Recognition of a UPF0033 domain protein by a nanobody

A glutamate projects from one of the target's strands, bringing a negative charge to a surface it shares with a histidine, a methionine and two phenylalanines. The target is a UPF0033 domain-containing protein from a Gammaproteobacteria bacterium, possibly one domain of it, and the binder is a 126-residue nanobody. All structures and binding effects described here are computed, and none has been measured.

Target: MLLNLPRPGFTSFSISFQTSFQTKDKSLNMKFDHQVNACGLLCPLPLLKSKRQLNRMEVGEVLMLIATDPNAEDDLKKFCGQSRHEFLHAETVDDELHIFLQKK

Starting binder: QVQLVESGGGSVQAGGSLRLSCAASGNTGSIYAIGWFRQAPGKEREGVAALRIITGKTYYADSVKGRFTVSLDNAKNTVYLQMNSLKPEDTALYYCAADLYRGLSYSYGEGAYDYWGQGTQVTVSA

The two are predicted to dock like this:
Amino acid sequence: MLLNLPRPGFTSFSISFQTSFQTKDKSLNMKFDHQVNACGLLCPLPLLKSKRQLNRMEVGEVLMLIATDPNAEDDLKKFCGQSRHEFLHAETVDDELHIFLQKK
Amino acid sequence: QVQLVESGGGSVQAGGSLRLSCAASGNTGSIYAIGWFRQAPGKEREGVAALRIITGKTYYADSVKGRFTVSLDNAKNTVYLQMNSLKPEDTALYYCAADLYRGLSYSYGEGAYDYWGQGTQVTVSA
């Protein structure tokens, strides 16, 4: 994923470490208050880490969970359906699944 | 509200090393990435390196790859830029910037970064 390189002058350069996802959904509001890294972890660890972080958060705060287990999205949806917490959004970014949960 | 303070700049002869620090305070849990930028006199500000805070992924401009290393000290909420094998062309005002809310890498220019430090000068003499 490469973007147009900026010209010399007062613009920044685009280089190869930019990801392919950014231009498609840049207008979306991806706000979060806390992050949890669950990359490389398999069920049930992404869920358990998310529960631990949610317990430490204030009501209304948003958690972004980063996971690589393809089952993590459904696990978190099920968890939110069985709890007060709200499943807000999920999307894939550079082979990472980003899941947004709101503490209720 | 995030505040960033750079330090560690100075003068060094070519071939030397410096380590810059970017201390973050405020709502640091929302920082997706810290980027380093530099601007030489009469030139455009350019991205140098970036670090994804929670995953530790790092990114470097081709001009500094192999010479510069970015790292994080979570306990101090501080990101470092270790600059080795410095060249006169590395002379610039160096800035750190914070990308909150999952913005773009430093390669999307300054607009992807929400908060900026005031900069620290690095001067490399021949």
């Amino acid at each position: 994923m490469l973007l147009n390189l900026p010209r010399p002058g007062f613009t920044s350069f685009s280089i190869s470490f930019q990801t392919s996802f950014q231009t498609k959904d840049k207008s979306l509001n991806m706000k979060f208050d806390h992050q949890v890294n669950a990359c490389g972890l398999l069920c049930p660890l992404p869920l358990l880490k998310s529960k631990r972080q949610l317990n430490r958060m204030e009501v209304g705060e948003v958690l972004m969970l980063i996971a690589t287990d393809p089952n993590a999205e459904d696990d978190l949806k099920k968890f939110c359906g069985q709890s007060r917490h709200e499943f807000l959004h999920a999307e894939t970014v550079d082979d990472e699944l980003h899941i947004f949960l709101q503490k209720k | 509200q995030v505040q960033l303070v750079e330090s560690g700049g100075g003068s060094v002869q070519a071939g030397g090393s410096l380590r810059l620090s970017c201390a973050a305070s405020g709502n640091t849990g929302s920082i997706y990435a810290i980027g380093w930028f530099r601007q030489a006199p009469g030139k455009e500000r350019e991205g140098v390196a970036a670090l994804r805070i929670i995953t530790g992924k790092t990114y470097y401009a081709d001009s500094v790859k192999g010479r510069f290393t970015v790292s994080l000290d979570n306990a101090k909420n501080t990101v470092y830029l270790q600059m080795n094998s410095l060249k006169p062309e590395d002379t610039a005002l160096y800035y750190c910037a914070a990308d909150l809310y999952r913005g773009l890498s430093y390669s999307y220019g300054e607009g992807a970064y929400d908060y900026w430090g005031q900069g620290t000068q690095v001067t490399v003499s021949a």

Numbering is sequential along each chain and follows no antibody scheme. At the outset, the binder's CDR1 loop forms backbone hydrogen bonds to target Gln35, and its Tyr32 rests on target Phe32, Met64 and His98. In CDR2, Arg52 and Lys57 pair with target Glu96, while Arg102 in CDR3 pairs with the glutamate just described, Glu91. Each candidate carries substitutions in the binder and is compared with the parent, the best design up to that point.

1. Valine in place of Tyr59 has no clear consequence for predicted complex formation. The tyrosine, in CDR2, has no steady partner, whereas the valine touches target Phe21 in a shifted pose. This new hydrophobic contact appears to add little, and the parent is kept.

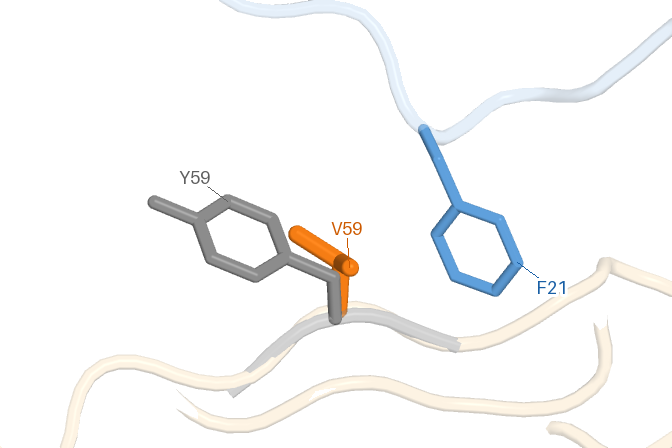
Valine in place of Tyr59 near target Phe21, with the old side chain gray, the new one orange and target residues blue. Here and below, any dashes link polar atoms that lie close in one sampled model; the text goes by what most predictions agree on, which may be fewer bonds.

2. Glycine in place of Tyr32, asparagine in place of Arg52 and leucine in place of Arg102 are together predicted to impair binding. The candidate cannot be placed reliably on the target and is dropped. It gives up an aromatic ring and the side chains that form salt bridges to target Glu96 and Glu91, so the loss cannot be assigned to any one substitution.

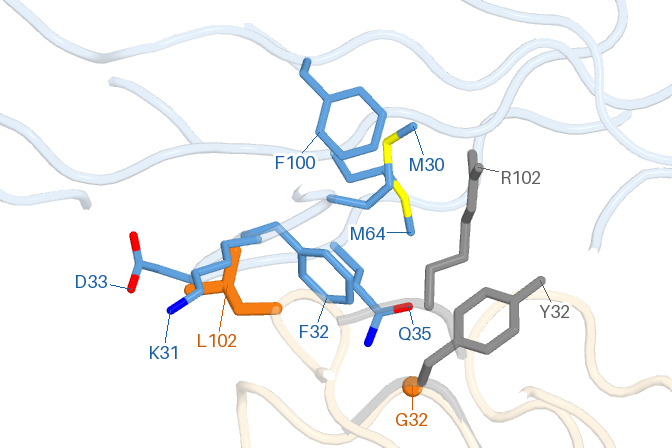
Leucine in place of Arg102 and glycine in place of Tyr32, overlaid near target Phe32, Gln35, Met64 and Phe100.

3. With glutamine in place of Ser107, the binder seems in the model to hold the target about as strongly as the parent does. The serine, in CDR3, makes no lasting contact, and the longer amide only grazes target Gln22 and Thr23. Nearby binder residues pick up contacts with target Leu28, Val93 and Phe100 to no evident benefit, so serine stays.

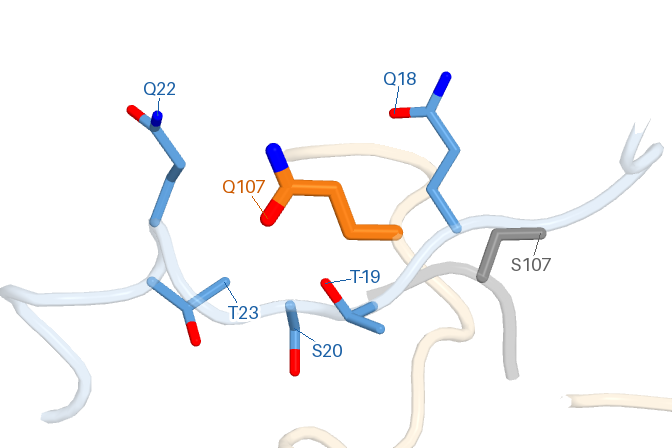
Glutamine in place of Ser107, overlaid near target Gln22 and Thr23.

4. For serine in place of Tyr101, the computed verdict is an improved binder. The tyrosine lies against target Lys31, while the serine merely brushes target Lys26 and Asn29. The pose adjusts, however, so that neighboring Arg102 gains target Phe32 and Phe100, and Leu104 reaches target Lys24. Removing the bulky ring may let CDR3 settle more closely. This candidate becomes the parent.

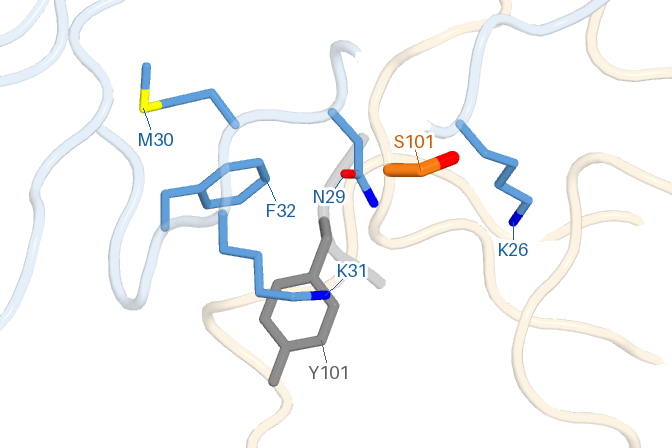
Serine in place of Tyr101, with target Lys26, Asn29 and Lys31.

5. Valine in place of Thr55 leaves predicted complex formation essentially unchanged. Exchanging a hydroxyl for a methyl turns light contact with target Asn37, Ile66 and Glu96 into packing against Ile66, a natural partner for a nonpolar group. Elsewhere, binder Asp114 loses its salt bridge to target Lys26. With no net gain, threonine is retained.

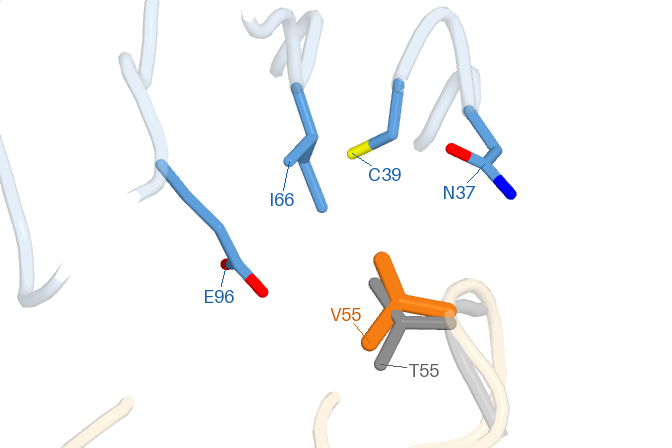
Valine in place of Thr55, with target Asn37, Ile66 and Glu96.

6. Tryptophan in place of Ser101, glutamate in place of Arg102 and threonine in place of Ser105 are expected to impair binding severely. No dependable pose emerges, and the parent stands. Its Arg102 lies across target Phe32, Met64 and Phe100, pairs with Glu91 and hydrogen bonds to His98. A glutamate here would face a like charge, a plausible cause of the loss, although the large tryptophan may share responsibility.

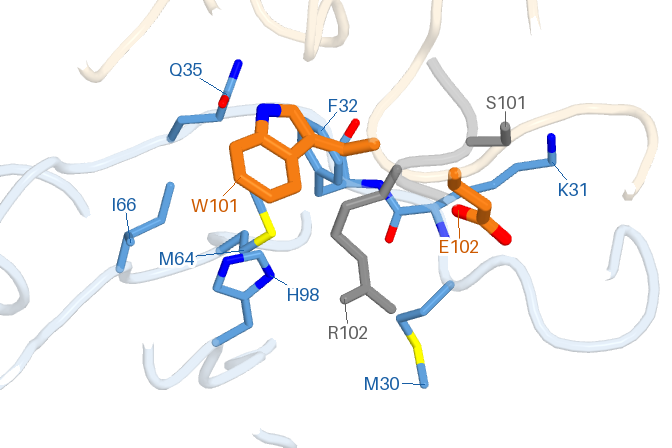
Glutamate in place of Arg102 and tryptophan in place of Ser101, overlaid near target Lys31, Phe32, Met64 and His98.

7. With tyrosine in place of Ser101 and serine in place of both Gly109 and Gly111, modelled binding appears weaker than the parent's. The restored tyrosine packs against target Lys31 and hydrogen bonds to it, but neither new serine finds a partner. Binder Gly29 loses its backbone bond to target Gln35, and Leu104 leaves target Lys24. The result agrees with candidate 4, though the two glycines may also matter. None of the substitutions is kept.

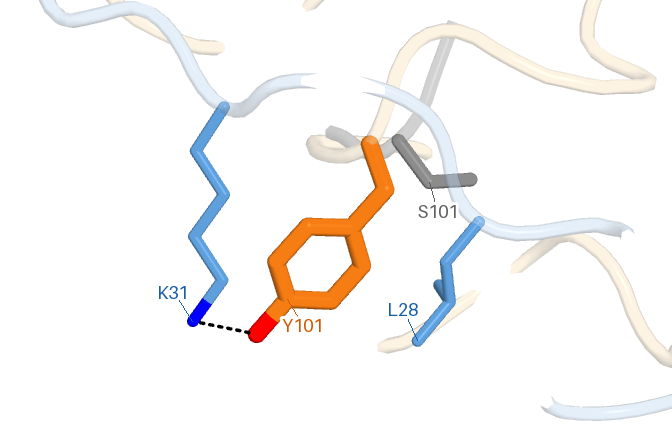
Tyrosine in place of Ser101, overlaid near target Leu28 and Lys31.

8. Methionine in place of Ile54 is judged, by computation, an impaired binder. Like isoleucine, it packs against target Gln35 and Asn37 and bonds to Asn37 through its backbone, and it also reaches Ile66. The pose shifts, and binder Asp114 parts from target Lys26, but that also happens harmlessly in candidate 5. The contacts do not explain the loss, though a compact, branched side chain may suit this spot better. Isoleucine stays.

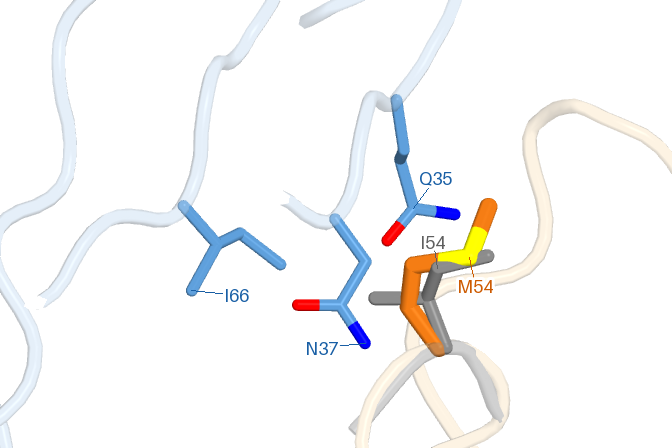
Methionine in place of Ile54, overlaid near target Gln35, Asn37 and Ile66.

9. Glycine in place of Ser107 brings a large predicted gain in complex formation. The glycine itself scarcely meets target Gln22. Elsewhere, binder Tyr106 gains a hydrogen bond to target Glu91 and Ile54 gains target Val36, while Leu104 releases target Lys24. Since serine and glutamine perform alike here, the benefit may come from backbone conformations that glycine adopts more readily. This candidate is the new parent.

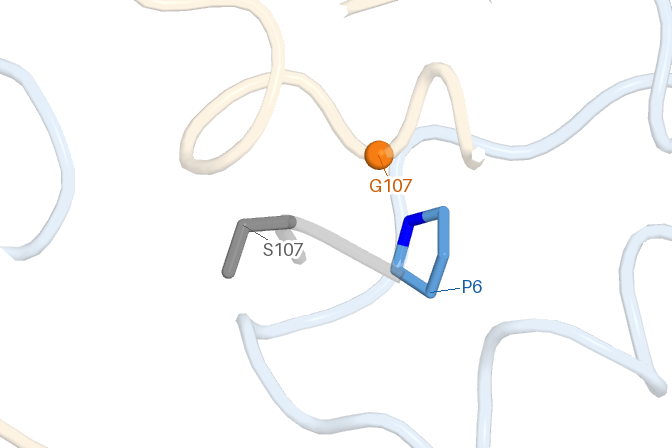
Glycine in place of Ser107, overlaid near target Pro6.

10. Threonine in place of Gly29, valine in place of Ile54 and threonine in place of Ser101 are together predicted to improve binding. Thr29 keeps the backbone bond to target Gln35, adds a hydrogen bond to the backbone of target Asp33 and packs against His34. Val54 gives up target Val36 but holds Gln35 and Asn37. Thr101 keeps a backbone bond to target Asn29 and no longer packs against Lys26. The new CDR1 contacts are an attractive explanation, but no substitution is tested alone. All three pass into the parent.

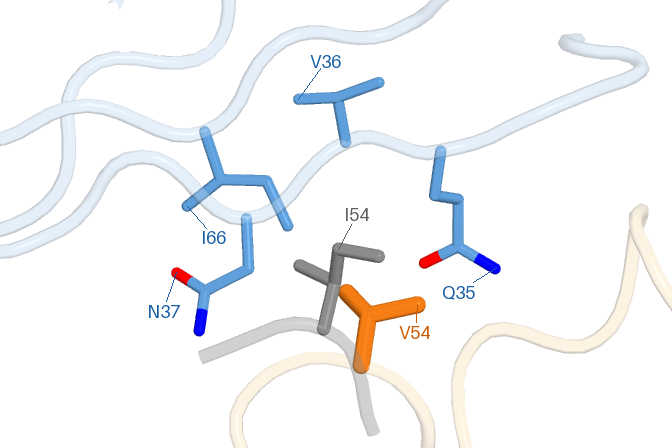
Valine in place of Ile54, with target Gln35, Val36, Asn37 and Ile66.

11. With proline in place of Thr29, the binder appears in the model to bind far less strongly than the parent. The bonds to target Asp33 and Gln35 and the packing on His34 give way to a glancing contact with Asp33, in a different pose. Proline has neither a hydroxyl nor a backbone NH, and it constrains the chain, which probably spoils the fit of CDR1 along this strand. Threonine is kept.

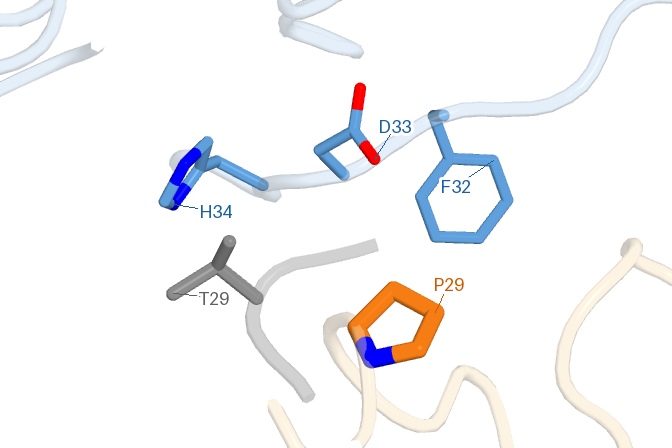
Proline in place of Thr29, with target Phe32, Asp33 and His34.

12. For serine in place of Asp114, the computed verdict is an equivalent binder. The salt bridge to target Lys26 disappears, as does the backbone bond from binder Gly111 to that lysine, while Tyr106 gains target Val93. The ion pair seems dispensable, perhaps because water competes well for such charges. The parent is unchanged.

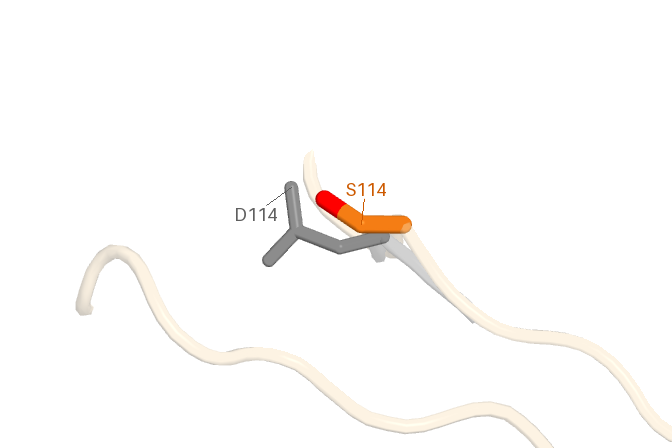
Serine in place of Asp114, overlaid, with no target residue close enough to be drawn.

13. Alanine in place of Thr29, aspartate in place of Ser30 and proline in place of Arg102 cause a large loss in predicted complex formation. The candidate has no trustworthy pose and is set aside. Alanine lacks the threonine hydroxyl, aspartate brings a negative charge near target Asp33, and proline cannot reproduce the arginine's reach or charge. Any of these could contribute.

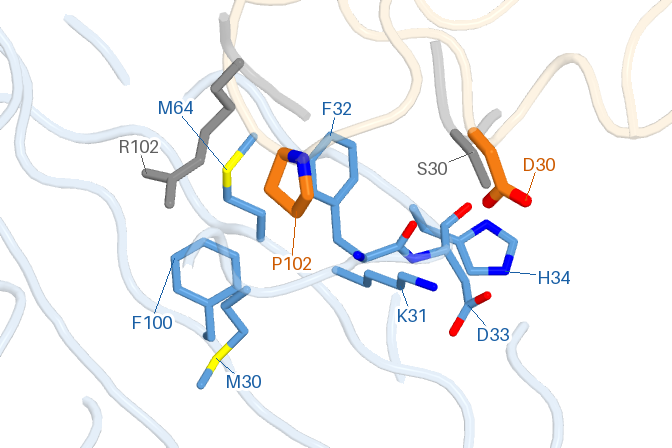
Proline in place of Arg102 and aspartate in place of Ser30, overlaid near target Phe32, Asp33, Met64 and Phe100.

14. Arginine in place of Ser30, isoleucine in place of Tyr59 and alanine in place of Gly111 are expected to make little difference to binding. Arg30 preserves the serine's hydrogen bond to the backbone of target Phe32 and leans on Asp33. Ile59 finds target Leu3, and binder Lys57 regains target Glu96, but Ala111 loses the backbone bond to target Lys26. These changes may be small or may cancel, and the parent is retained.

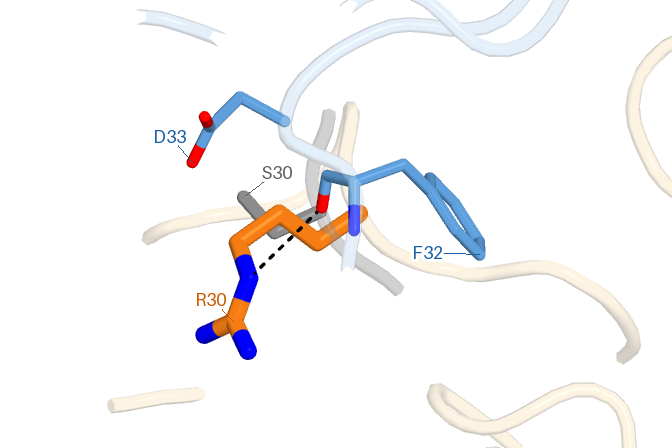
Arginine in place of Ser30, with target Phe32 and Asp33.

15. With histidine in place of Arg102, modelled binding appears far weaker than the parent's. Histidine still touches target Met64 and Phe100, hydrogen bonds to Glu91 and His98, and adds Leu28. It loses Phe32 and the salt bridge to Glu91, however, and binder Tyr106 also lets go of that glutamate. This single substitution suggests that a shorter, mostly neutral side chain cannot replace arginine's length and charge, even when well surrounded. Arginine stays.

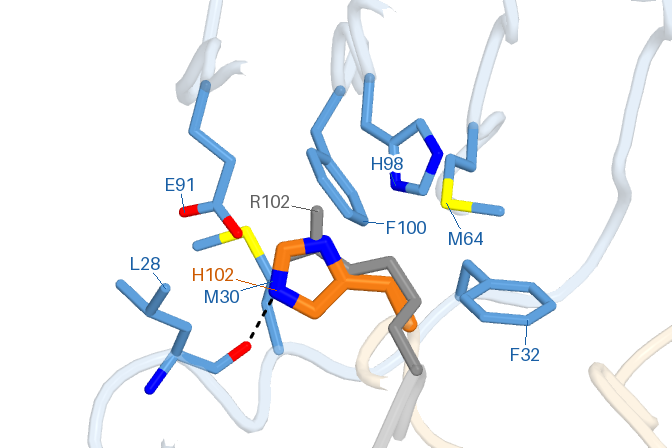
Histidine in place of Arg102, with target Leu28, Phe32, Met64, Glu91, His98 and Phe100.

16. Proline in place of Val54, serine in place of Thr101 and leucine in place of Ala112 yield, by computation, a severely impaired binder. No reliable pose is found, and the candidate is dropped. In the parent, these positions bond through their backbones to target Asn37, Asn29 and Lys26, respectively. Serine has already served at 101, so suspicion falls on the rigid proline or the bulkier leucine.

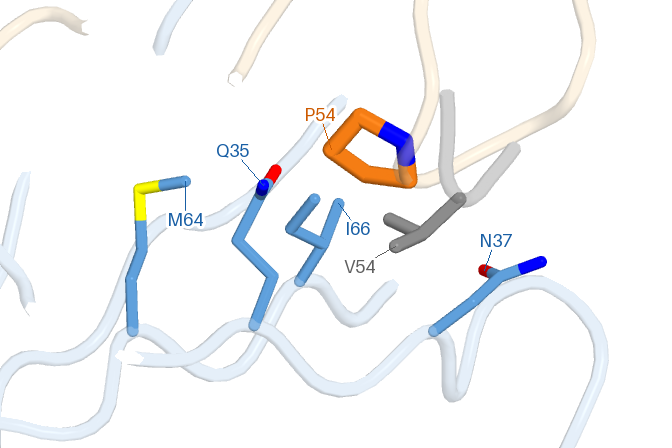
Proline in place of Val54, overlaid near target Gln35, Asn37, Met64 and Ile66.

17. Aspartate in place of Tyr113 produces a loss in predicted complex formation. The tyrosine only skims target Lys26, whereas the aspartate forms a salt bridge with target Lys31. As the pose shifts, binder Arg102 trades target Phe32 for Ser27 and Leu28, Tyr106 loses target Glu91, and Thr101 loses its backbone bond to target Asn29. The new ion pair may pull CDR3 out of a better arrangement, and tyrosine is kept.

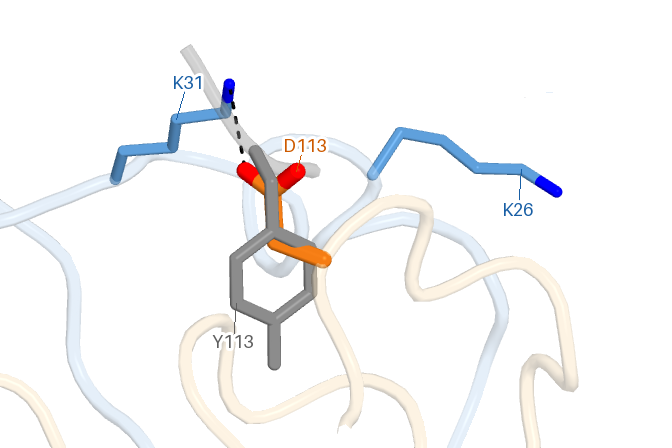
Aspartate in place of Tyr113, with target Lys26 and Lys31.

The best design overall is candidate 10, which differs from the start by Thr29, Val54, Thr101 and Gly107. It is predicted to bind far better than the starting nanobody, and its interface is modelled with confidence.

Final binder: QVQLVESGGGSVQAGGSLRLSCAASGNTTSIYAIGWFRQAPGKEREGVAALRIVTGKTYYADSVKGRFTVSLDNAKNTVYLQMNSLKPEDTALYYCAADLTRGLSYGYGEGAYDYWGQGTQVTVSA

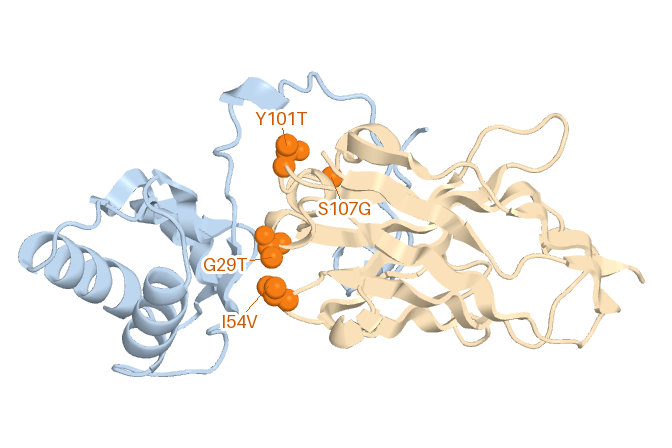
The final complex, with the target pale blue, the binder pale orange and the side chains that differ from the start as orange spheres.

Against this target, the predictions most clearly favor arginine at binder position 102, long enough to cross target Phe32, Met64 and Phe100 and charged to pair with Glu91. They favor a small residue beside it at 101 and glycine at 107, with binder Tyr106 also bonding to Glu91. Along target residues 32 to 37, they favor backbone hydrogen bonding supported by compact side chains, such as threonine at binder position 29 and valine or isoleucine at 54. Binder Tyr32 on the hydrophobic patch and Arg52 opposite target Glu96 complete the interface, though neither is tested alone.

The predictions disfavor replacing Arg102, proline at 29, methionine at 54 and aspartate at 113, and they count against bulk at 101. The substitutions tried at binder positions 55, 59 and 114 matter little. An added contact tends to bring no predicted advantage when it comes at the expense of the packing over target Phe32 or the bonds to Gln35 and Glu91.